A tyrosine sits on one strand of our target, offering both a ring to lean on and a hydroxyl to hydrogen-bond with. The target is ferrous iron uptake system protein A from Flavobacteriales, and the binder is a nanobody. Everything said here about binding is inferred from predicted structures, and nothing is measured.

Here is the target: MTLTVNKMKRGEKYLIKEVNTEMLPIKLLELGCLPGNEIKLVEIAPLGDPFYLIINDIHLAIRKEMGQYIEIEPCKSTTNE

And here is the starting nanobody: QVQLVEYGGGSVQAGGYLRLSCVASGSISSLDGIGWYRQAPGKERELVASIFSDGSTNYADSVKGRFTISRDNAKNTVYLQMNSLKPEDTAVYYCAAHDERLGYERYWGQGTQVTVSS

Here is the predicted structure of the unmutated complex.
């Protein structure tokens, strides 16, 4: 069961777990689309594409096609551990 | 490259109104996801309102019913009408847009200050 950018809920923060570096453009990797970085969905355009995202405070727009290659995990809102 | 410039910021008392303008150096009909964001000191920049090429709009829950986004393609301008302003609306307001032909990153204006006094 793989959670990708395409399945994000708007307004919630996630961590990038894994990326397919063979399928993603190098420019996205350079902008911080890498494991361990925070990612948040701001909104999805009305036709379902593109996705407006924030990765490490950088506001980006990517196509749904690219989102499938970015595996994420939820940032759980927790009390201090 | 598209340039965006915000106008219309200022200081008002709570309950007041302001109208912000975002003027683009190129045609806004070729841009998508044009919107207003705001950032208060020490906080993350947050979406306020968006308008898309098909005319649909999106609003943050905190401003629904009080703010209205619109655009005038002939003037290459997007407006944010802000009514019933609250002290919590105090922030620098930024206009943002995206042009897919030019990459992944969004374009931003330099921002305009809105201050709402209680």
């Amino acid at each position: 069961m793989t959670l990708t950018v395409n399945k994000m809920k708007r307004g919630e923060k996630y961590l990038i777990k894994e990326v397919n570096t063979e399928m993603l453009p190098i420019k996205l990797l350079e902008l911080g689309c890498l494991p361990g970085n925070e990612i948040k969905l701001v909104e999805i355009a009305p036709l379902g594409d593109p996705f407006y995202l924030i990765i490490n405070d950088i506001h980006l727009a990517i196509r749904k096609e690219m989102g499938q290659y970015i595996e994420i995990e939820p940032c759980k809102s927790t009390t201090n551990e | 490259q598209v340039q965006l410039v915000e106008y219309g910021g200022g200081s008002v008392q709570a309950g007041g109104y302001l109208r912000l303008s975002c003027v683009a150096s190129g045609s806004i009909s070729s841009l998508d996801g044009i919107g207003w964001y705001r950032q208060a000191p020490g906080k993350e920049r947050e979406l306020v309102a968006s308008i898309f090429s098909d005319g649909s709009t999106n609003y943050a829950d905190s401003v629904k019913g009080r703010f209205t986004i619109s655009r005038d393609n002939a003037k290459n301008t997007v407006y944010l009408q802000m009514n019933s302003l609250k002290p919590e609306d105090t922030a620098v307001y930024y206009c943002a847009a995206h042009d897919e032909r030019l990459g992944y990153e969004r374009y931003w204006g330099q921002g305009t200050q809105v201050t709402v006094s209680s």

We number each chain sequentially, without an antibody numbering scheme, making that tyrosine the target's Tyr52. The nanobody's CDR3 loop runs along the target's His59 to Ala61, while CDR2 faces its Glu43 and Pro46. Each candidate mutates the parent sequence, the best nanobody so far, and is ranked against it.

## Candidate 1

We begin in CDR3, with Arg106 to Glu. The arginine rests against the target's Tyr52 and His59, and shares a backbone hydrogen bond with His59. This candidate ranks worse, and no reliable binding arrangement emerges. A shorter, acidic side chain may cover those rings poorly.

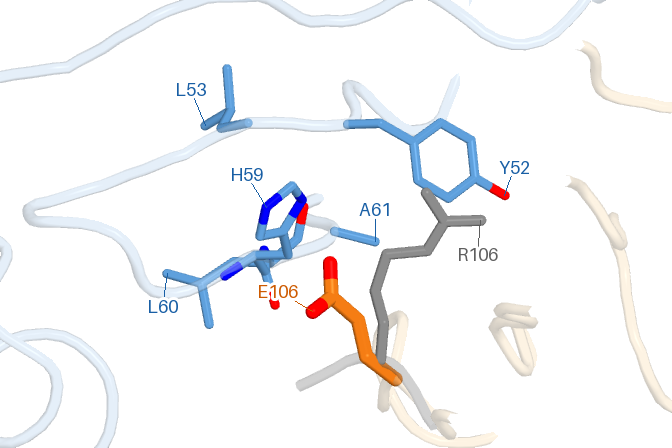
Arg106 (gray) to Glu (orange), overlaid on the parent's pose, with target residues including Tyr52 and His59 in blue. Only one of the repeated predictions is pictured each time, with dashes for its possible hydrogen bonds; the text follows the consensus of the predictions, so the two can differ.

## Candidate 2

Next, Arg106 to Tyr offers the same two target rings an aromatic partner. The ranking is worse, and the nanobody's placement is uncertain. Perhaps a broad, rigid ring fits less easily here than a flexible chain.

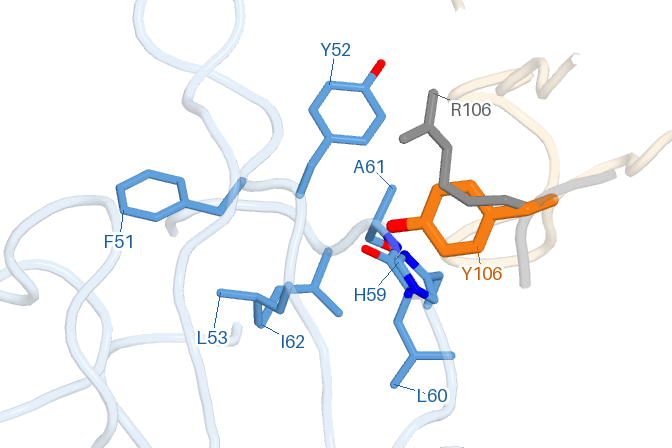
Arg106 to Tyr, overlaid on the parent's pose near the target's Tyr52 and His59.

## Candidate 3

In CDR1, Asp32 to Ile replaces a residue that only grazes the target's Tyr52. It ranks about the same, so the parent stays. Isoleucine reaches the target's Pro50, while the nanobody's Ser56 and Arg106 pick up the target's Pro46 and Leu60, respectively. Extra contacts need not bring a predicted benefit.

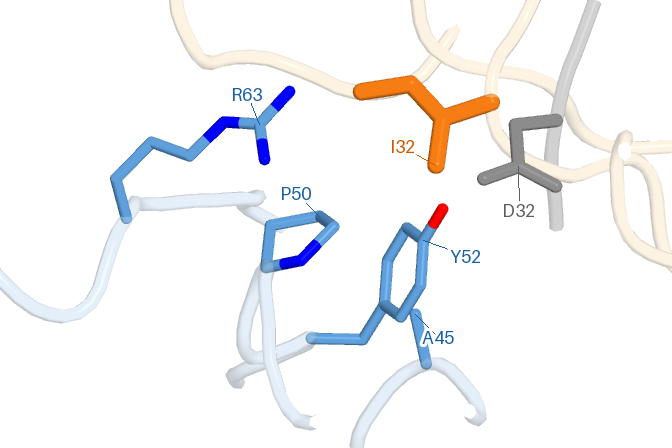
Asp32 to Ile, with the target's Pro50 and Tyr52.

## Candidate 4

Now we pair Tyr104 to Gln with Arg106 to Lys. Arg106 lies on the two target rings. Tyr104 nestles among the target's Pro25, Lys27, Leu28 and Leu31, its backbone bonded to that of Ala61. The pair ranks worse, with no dependable pose. Lysine keeps the charge, but glutamine gives up a ring on a greasy patch; either could matter.

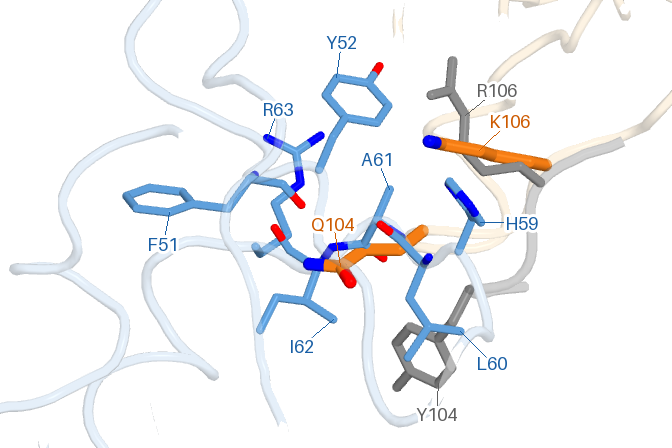
Tyr104 to Gln and Arg106 to Lys, overlaid on the parent's pose near the target's Tyr52, His59 and Ala61.

## Candidate 5

Arg106 to Pro alters both the side chain on the target's Tyr52 and the backbone paired with its His59. It ranks worse and cannot be placed with confidence. Proline is short and lacks an amide hydrogen, so it may weaken both interactions with nothing here to compensate.

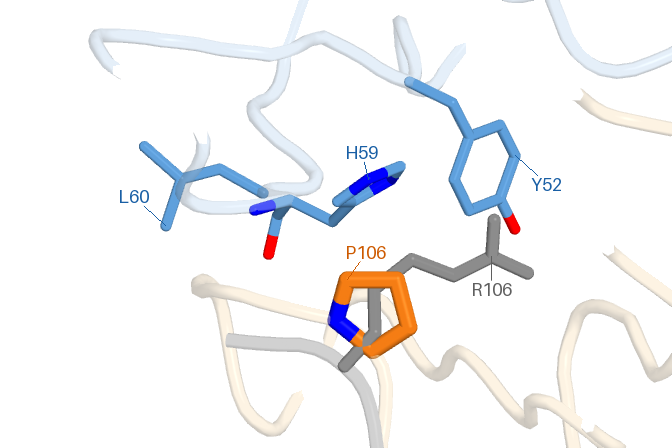
Arg106 to Pro, overlaid on the parent's pose beside the target's Tyr52, His59 and Leu60.

## Candidate 6

Phe52 to Val changes the CDR2 ring touching the target's Glu43, Ala45 and Pro46, while Tyr104 to Asp changes the ring beside its Leu28 and Leu31. Together they rank worse, leaving the complex ill-defined. Lost aromatic surface at either site could be responsible.

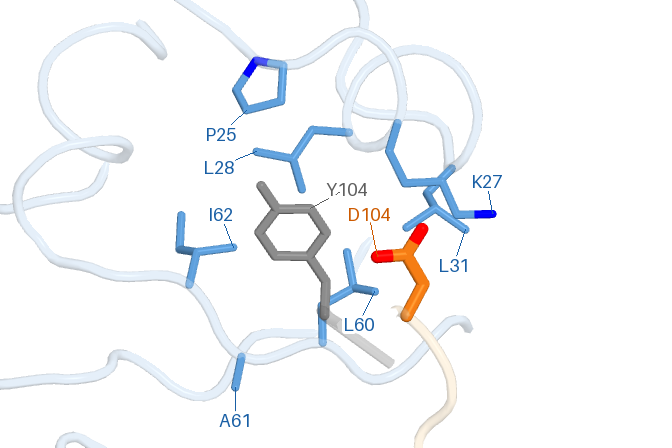
Tyr104 to Asp, overlaid on the parent's pose near the target's Leu28 and Leu31.

## Candidate 7

What about Tyr104 to Lys alone, where the ring meets the target's Pro25, Lys27 and two leucines? The answer is a worse rank and no trustworthy pose. A slender, charged chain probably covers this patch badly, and the target's Lys27 may repel it.

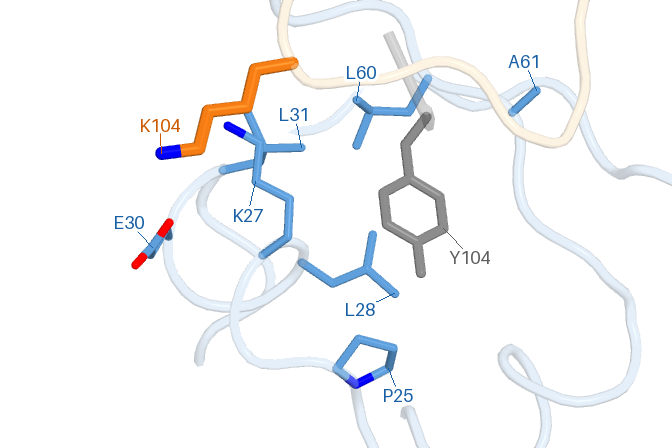
Tyr104 to Lys, overlaid on the parent's pose near the target's Lys27, Leu28 and Leu31.

## Candidate 8

In CDR2, we combine Ser50 to Arg and Ser56 to Tyr. Ser50 hydrogen-bonds to the target's Glu43, and Ser56 brushes its Pro46. The candidate ranks worse, its docking unresolved. Arginine could in principle pair with glutamate, but either larger side chain may lack room.

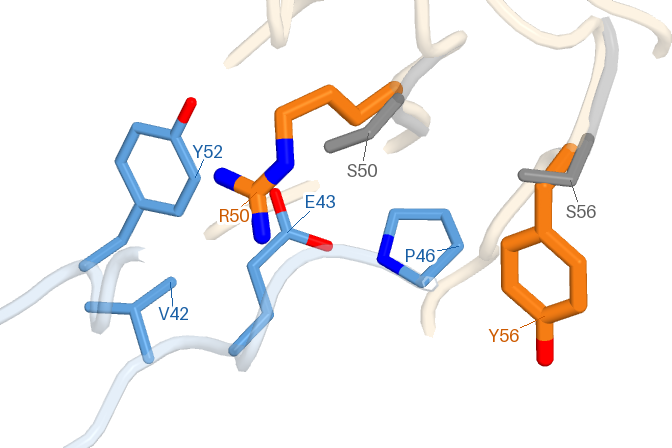
Ser50 to Arg and Ser56 to Tyr, overlaid on the parent's pose near the target's Glu43 and Pro46.

## Candidate 9

Ser56 to Thr, at the fringe of the target's Pro46, comes with Arg106 to Gly, against its Tyr52 and His59. This ranks worse, without a convincing complex. Glycine leaves no side chain to cover the rings, a plausible cause, though threonine may contribute.

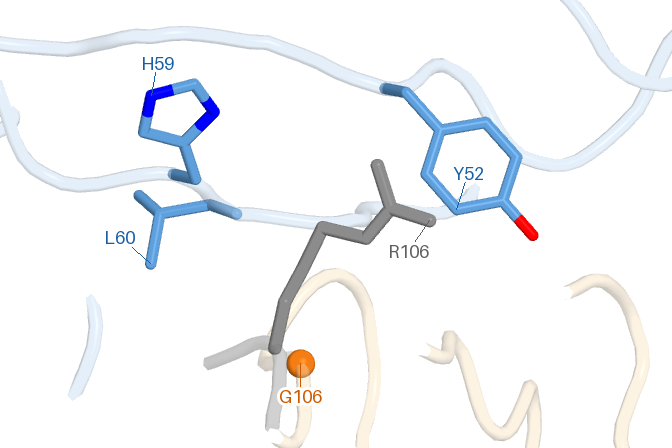
Arg106 to Gly, overlaid on the parent's pose beside the target's Tyr52 and His59.

## Candidate 10

Asn58 to Tyr replaces another hydrogen-bond partner of the target's Glu43, and Tyr104 to Val replaces the ring on its leucine patch. The result ranks worse, and the pose is doubtful. Valine is hydrophobic but perhaps too short, and tyrosine may disturb the bond to Glu43.

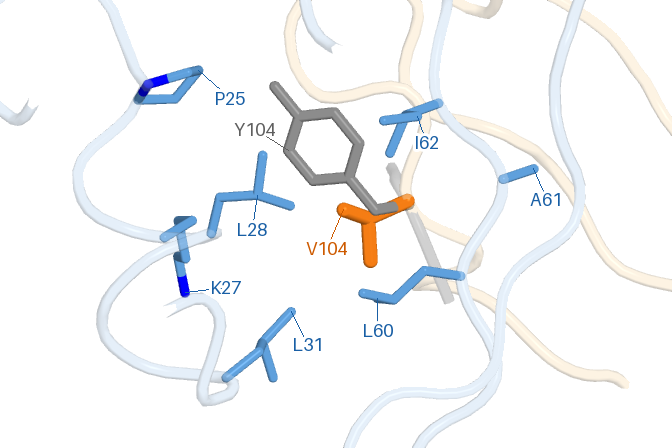
Tyr104 to Val, with the target's Pro25, Leu28 and Leu31.

## Candidate 11

Ser50 to Tyr and Asn58 to Trp together swap both hydrogen-bond partners of the target's Glu43. They rank worse, and the prediction settles on no clear arrangement. Large rings probably crowd a carboxylate that compact polar groups suit.

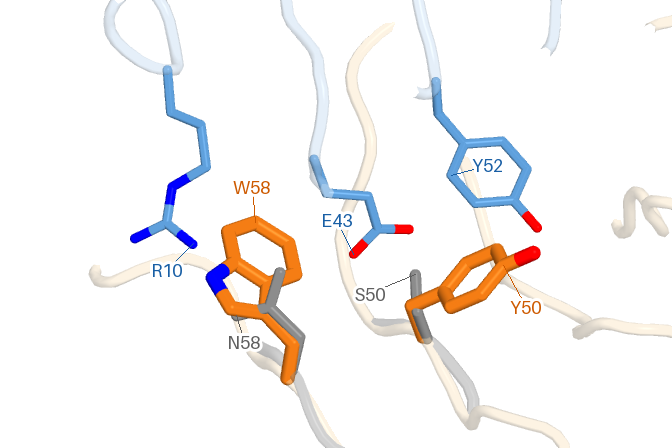
Asn58 to Trp and Ser50 to Tyr, overlaid on the parent's pose near the target's Glu43.

## Candidate 12

Gly33 to Met adds a side chain where CDR1 scarcely meets the target's Tyr52. This ranks better and becomes the parent sequence. Methionine now lies against the ring, probably filling space that glycine leaves empty. The nanobody's Leu47 and Ser56 also gain contact with the target's Glu43 and Pro46, respectively, while its Glu105 loses the target's Leu60.

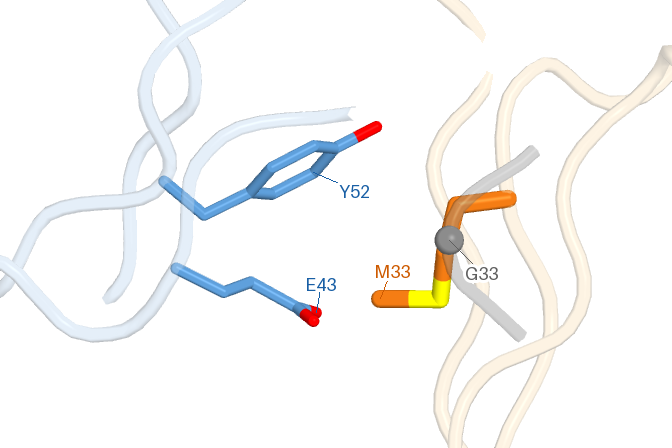
Gly33 to Met, with the target's Glu43 and Tyr52.

## Candidate 13

Met33 to Phe changes that new contact with the target's Tyr52, and Glu105 to Val changes a residue lying on its Leu31 and Ile58. The pair ranks far worse, with no credible pose. Phenylalanine may be too rigid, or valine too short.

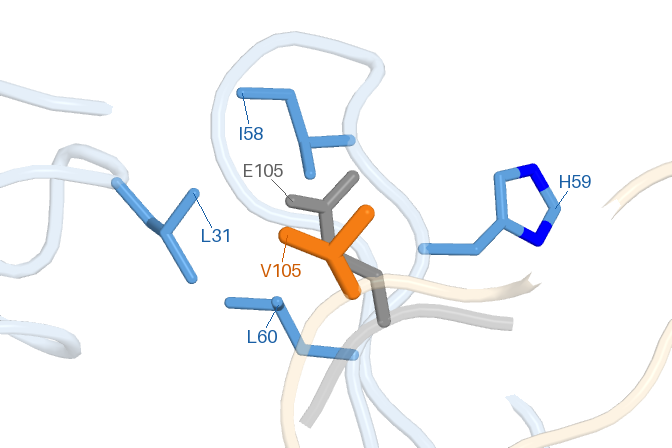
Glu105 to Val, with the target's Leu31 and Ile58.

## Candidate 14

Here Asp32 to Ala, just within reach of the target's Tyr52, joins Ser50 to Met, at the hydrogen bond to its Glu43. The ranking is far worse and the placement unreliable. Since position 32 tolerates isoleucine, suspicion falls on losing the serine hydroxyl, though neither mutation is isolated.

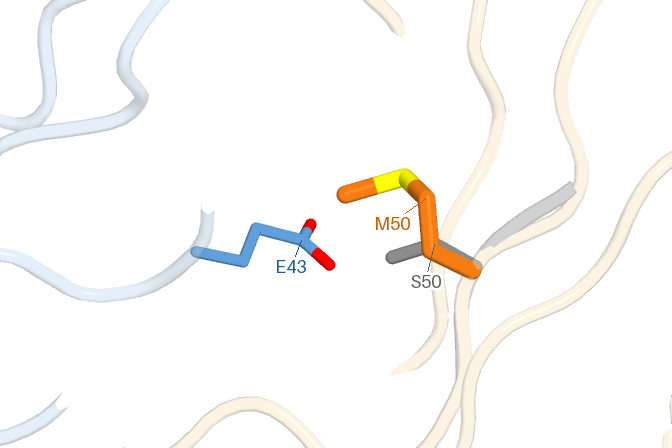
Ser50 to Met, overlaid on the parent's pose beside the target's Glu43.

## Candidate 15

Take Ser56 to Trp with Tyr104 to Gln. The serine now rests on the target's Pro46, and the tyrosine on its leucine patch. This candidate ranks far worse and finds no definite pose. That fits the other losses of Tyr104, although tryptophan's bulk may also hurt.

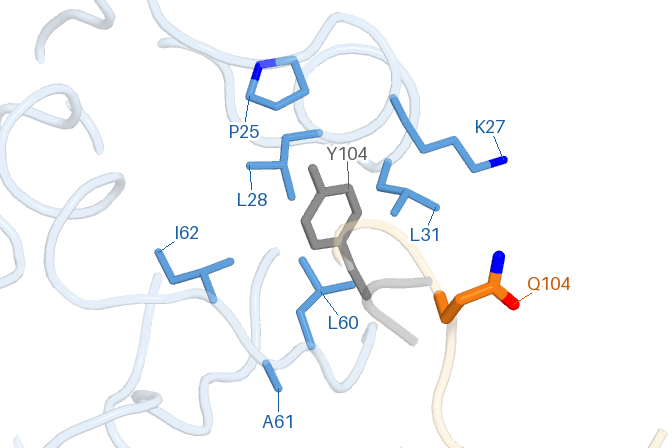
Tyr104 to Gln, overlaid on the parent's pose near the target's Leu28 and Leu31.

## Candidate 16

Ile34 to Val trims a CDR1 residue with no consistent target contact. It ranks worse, and the binding mode becomes uncertain. The contacts do not explain why.

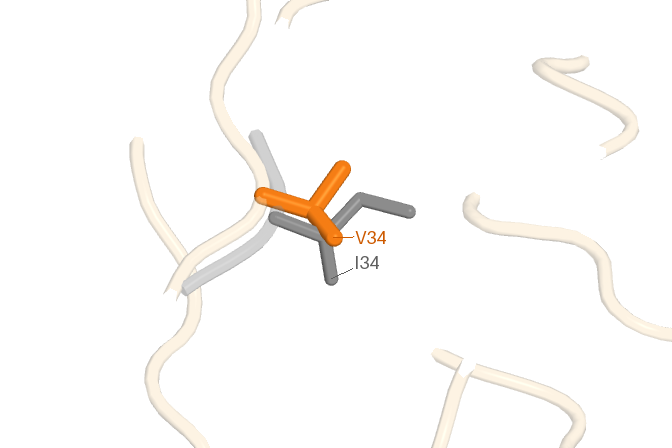
Ile34 to Val, with no target residue near enough to draw.

## Candidate 17

Ser50 to Asp changes a hydrogen-bond partner of the target's Glu43, while Glu105 to Asn shortens the chain on its Leu31 and Ile58. Far worse is how this pair ranks, with no secure pose. Aspartate may repel Glu43, and asparagine may lose hydrophobic contact.

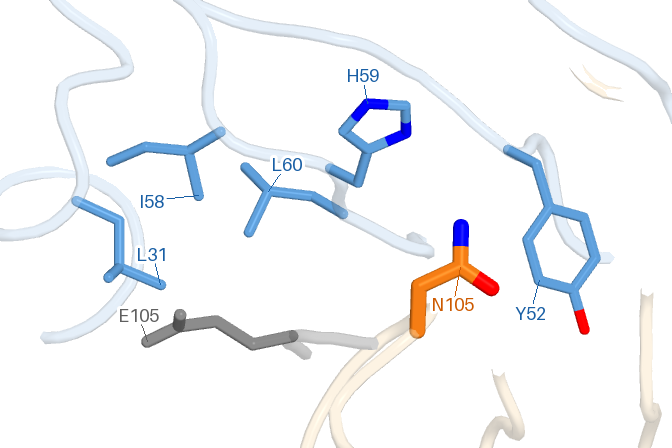
Glu105 to Asn, overlaid on the parent's pose near the target's Leu31 and Ile58.

## Candidate 18

We combine His98 to Phe with Arg106 to Pro. His98 hydrogen-bonds to the target's Tyr52 and touches both it and Ala61; Arg106 still meets Tyr52 and His59. The pair ranks better, and we carry both forward.

Phe98 gives up the hydrogen bond but spans the target's Tyr52, Leu60 and Ala61. Pro106 keeps only side-chain contact with the target's His59, losing the backbone bond. Among other shifts, the nanobody's Glu44 approaches the target's like-charged Asp57. Proline alone fares worse in the starting sequence, so phenylalanine's hydrophobic ring plausibly compensates, but it is never tested alone.

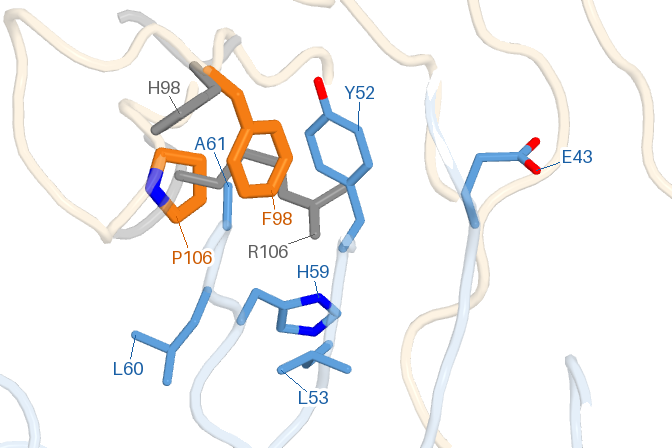
His98 to Phe and Arg106 to Pro, with the target's Tyr52, His59, Leu60 and Ala61.

## Candidate 19

Ile34 to Val, away from the target, now accompanies Pro106 to Leu, where proline touches only the target's His59. This ranks better, and both mutations stay.

Val34 still makes no consistent contact. Leu106 restores the backbone bond to the target's His59 and lies against its Tyr52, His59 and Leu60, while Phe98 loses Leu60. The nanobody's Glu44 leaves the target's Asp57 and forms a salt bridge with its Lys40. Leucine seems the likelier contributor, since valine alone hurts in an earlier parent, but this pair cannot separate them.

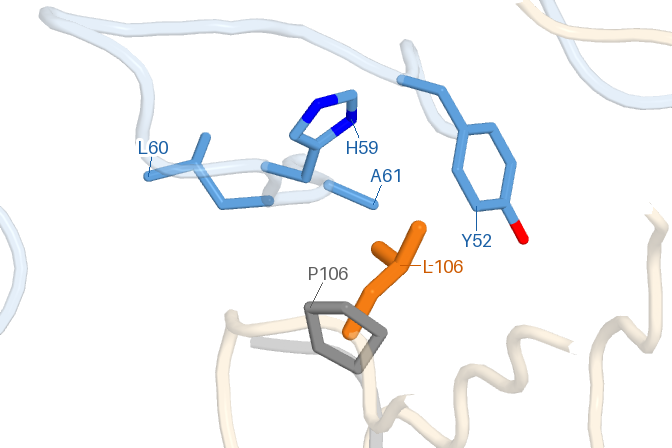
Pro106 to Leu, with the target's Tyr52, His59 and Leu60.

## What this target wants

The best design carries Met33, Val34, Phe98 and Leu106. It ranks far better than the start, with a confidently predicted interface.

Its sequence is: QVQLVEYGGGSVQAGGYLRLSCVASGSISSLDMVGWYRQAPGKERELVASIFSDGSTNYADSVKGRFTISRDNAKNTVYLQMNSLKPEDTAVYYCAAFDERLGYELYWGQGTQVTVSS

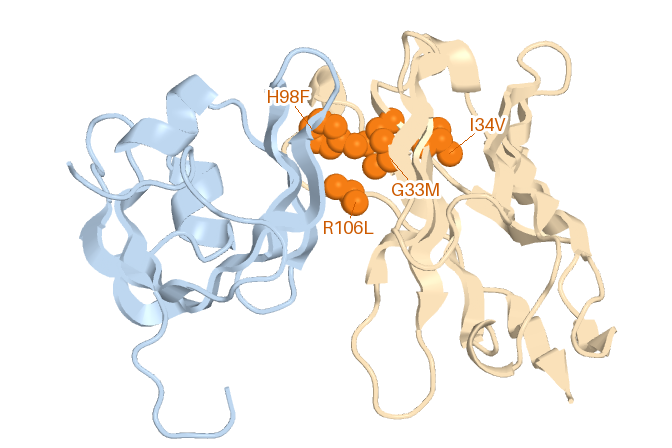
The final complex, with the target pale blue, the nanobody pale orange and side chains that differ from the start as orange spheres.

The predictions favor surrounding the target's Tyr52 with hydrophobic side chains: in the nanobody, flexible Met33, aromatic Phe52 and Phe98, and aliphatic Leu106. They favor keeping the nanobody's Tyr104 on the leucine patch and its long Glu105 beside the target's Leu31 and Ile58, with the CDR3 backbone bonded to the target's His59 and Ala61.

For the target's Glu43, they favor small polar partners, the nanobody's Ser50 and Asn58. The best model also pairs the nanobody's Glu44 and Glu100 with the target's Lys40 and Arg63, though neither glutamate is tested by mutation.

They disfavor small, polar or charged replacements for the nanobody's Tyr104, glutamate or tyrosine at its position 106, and bulk or negative charge facing the target's Glu43. Much of that evidence comes from paired mutations, and all of it concerns predicted binding.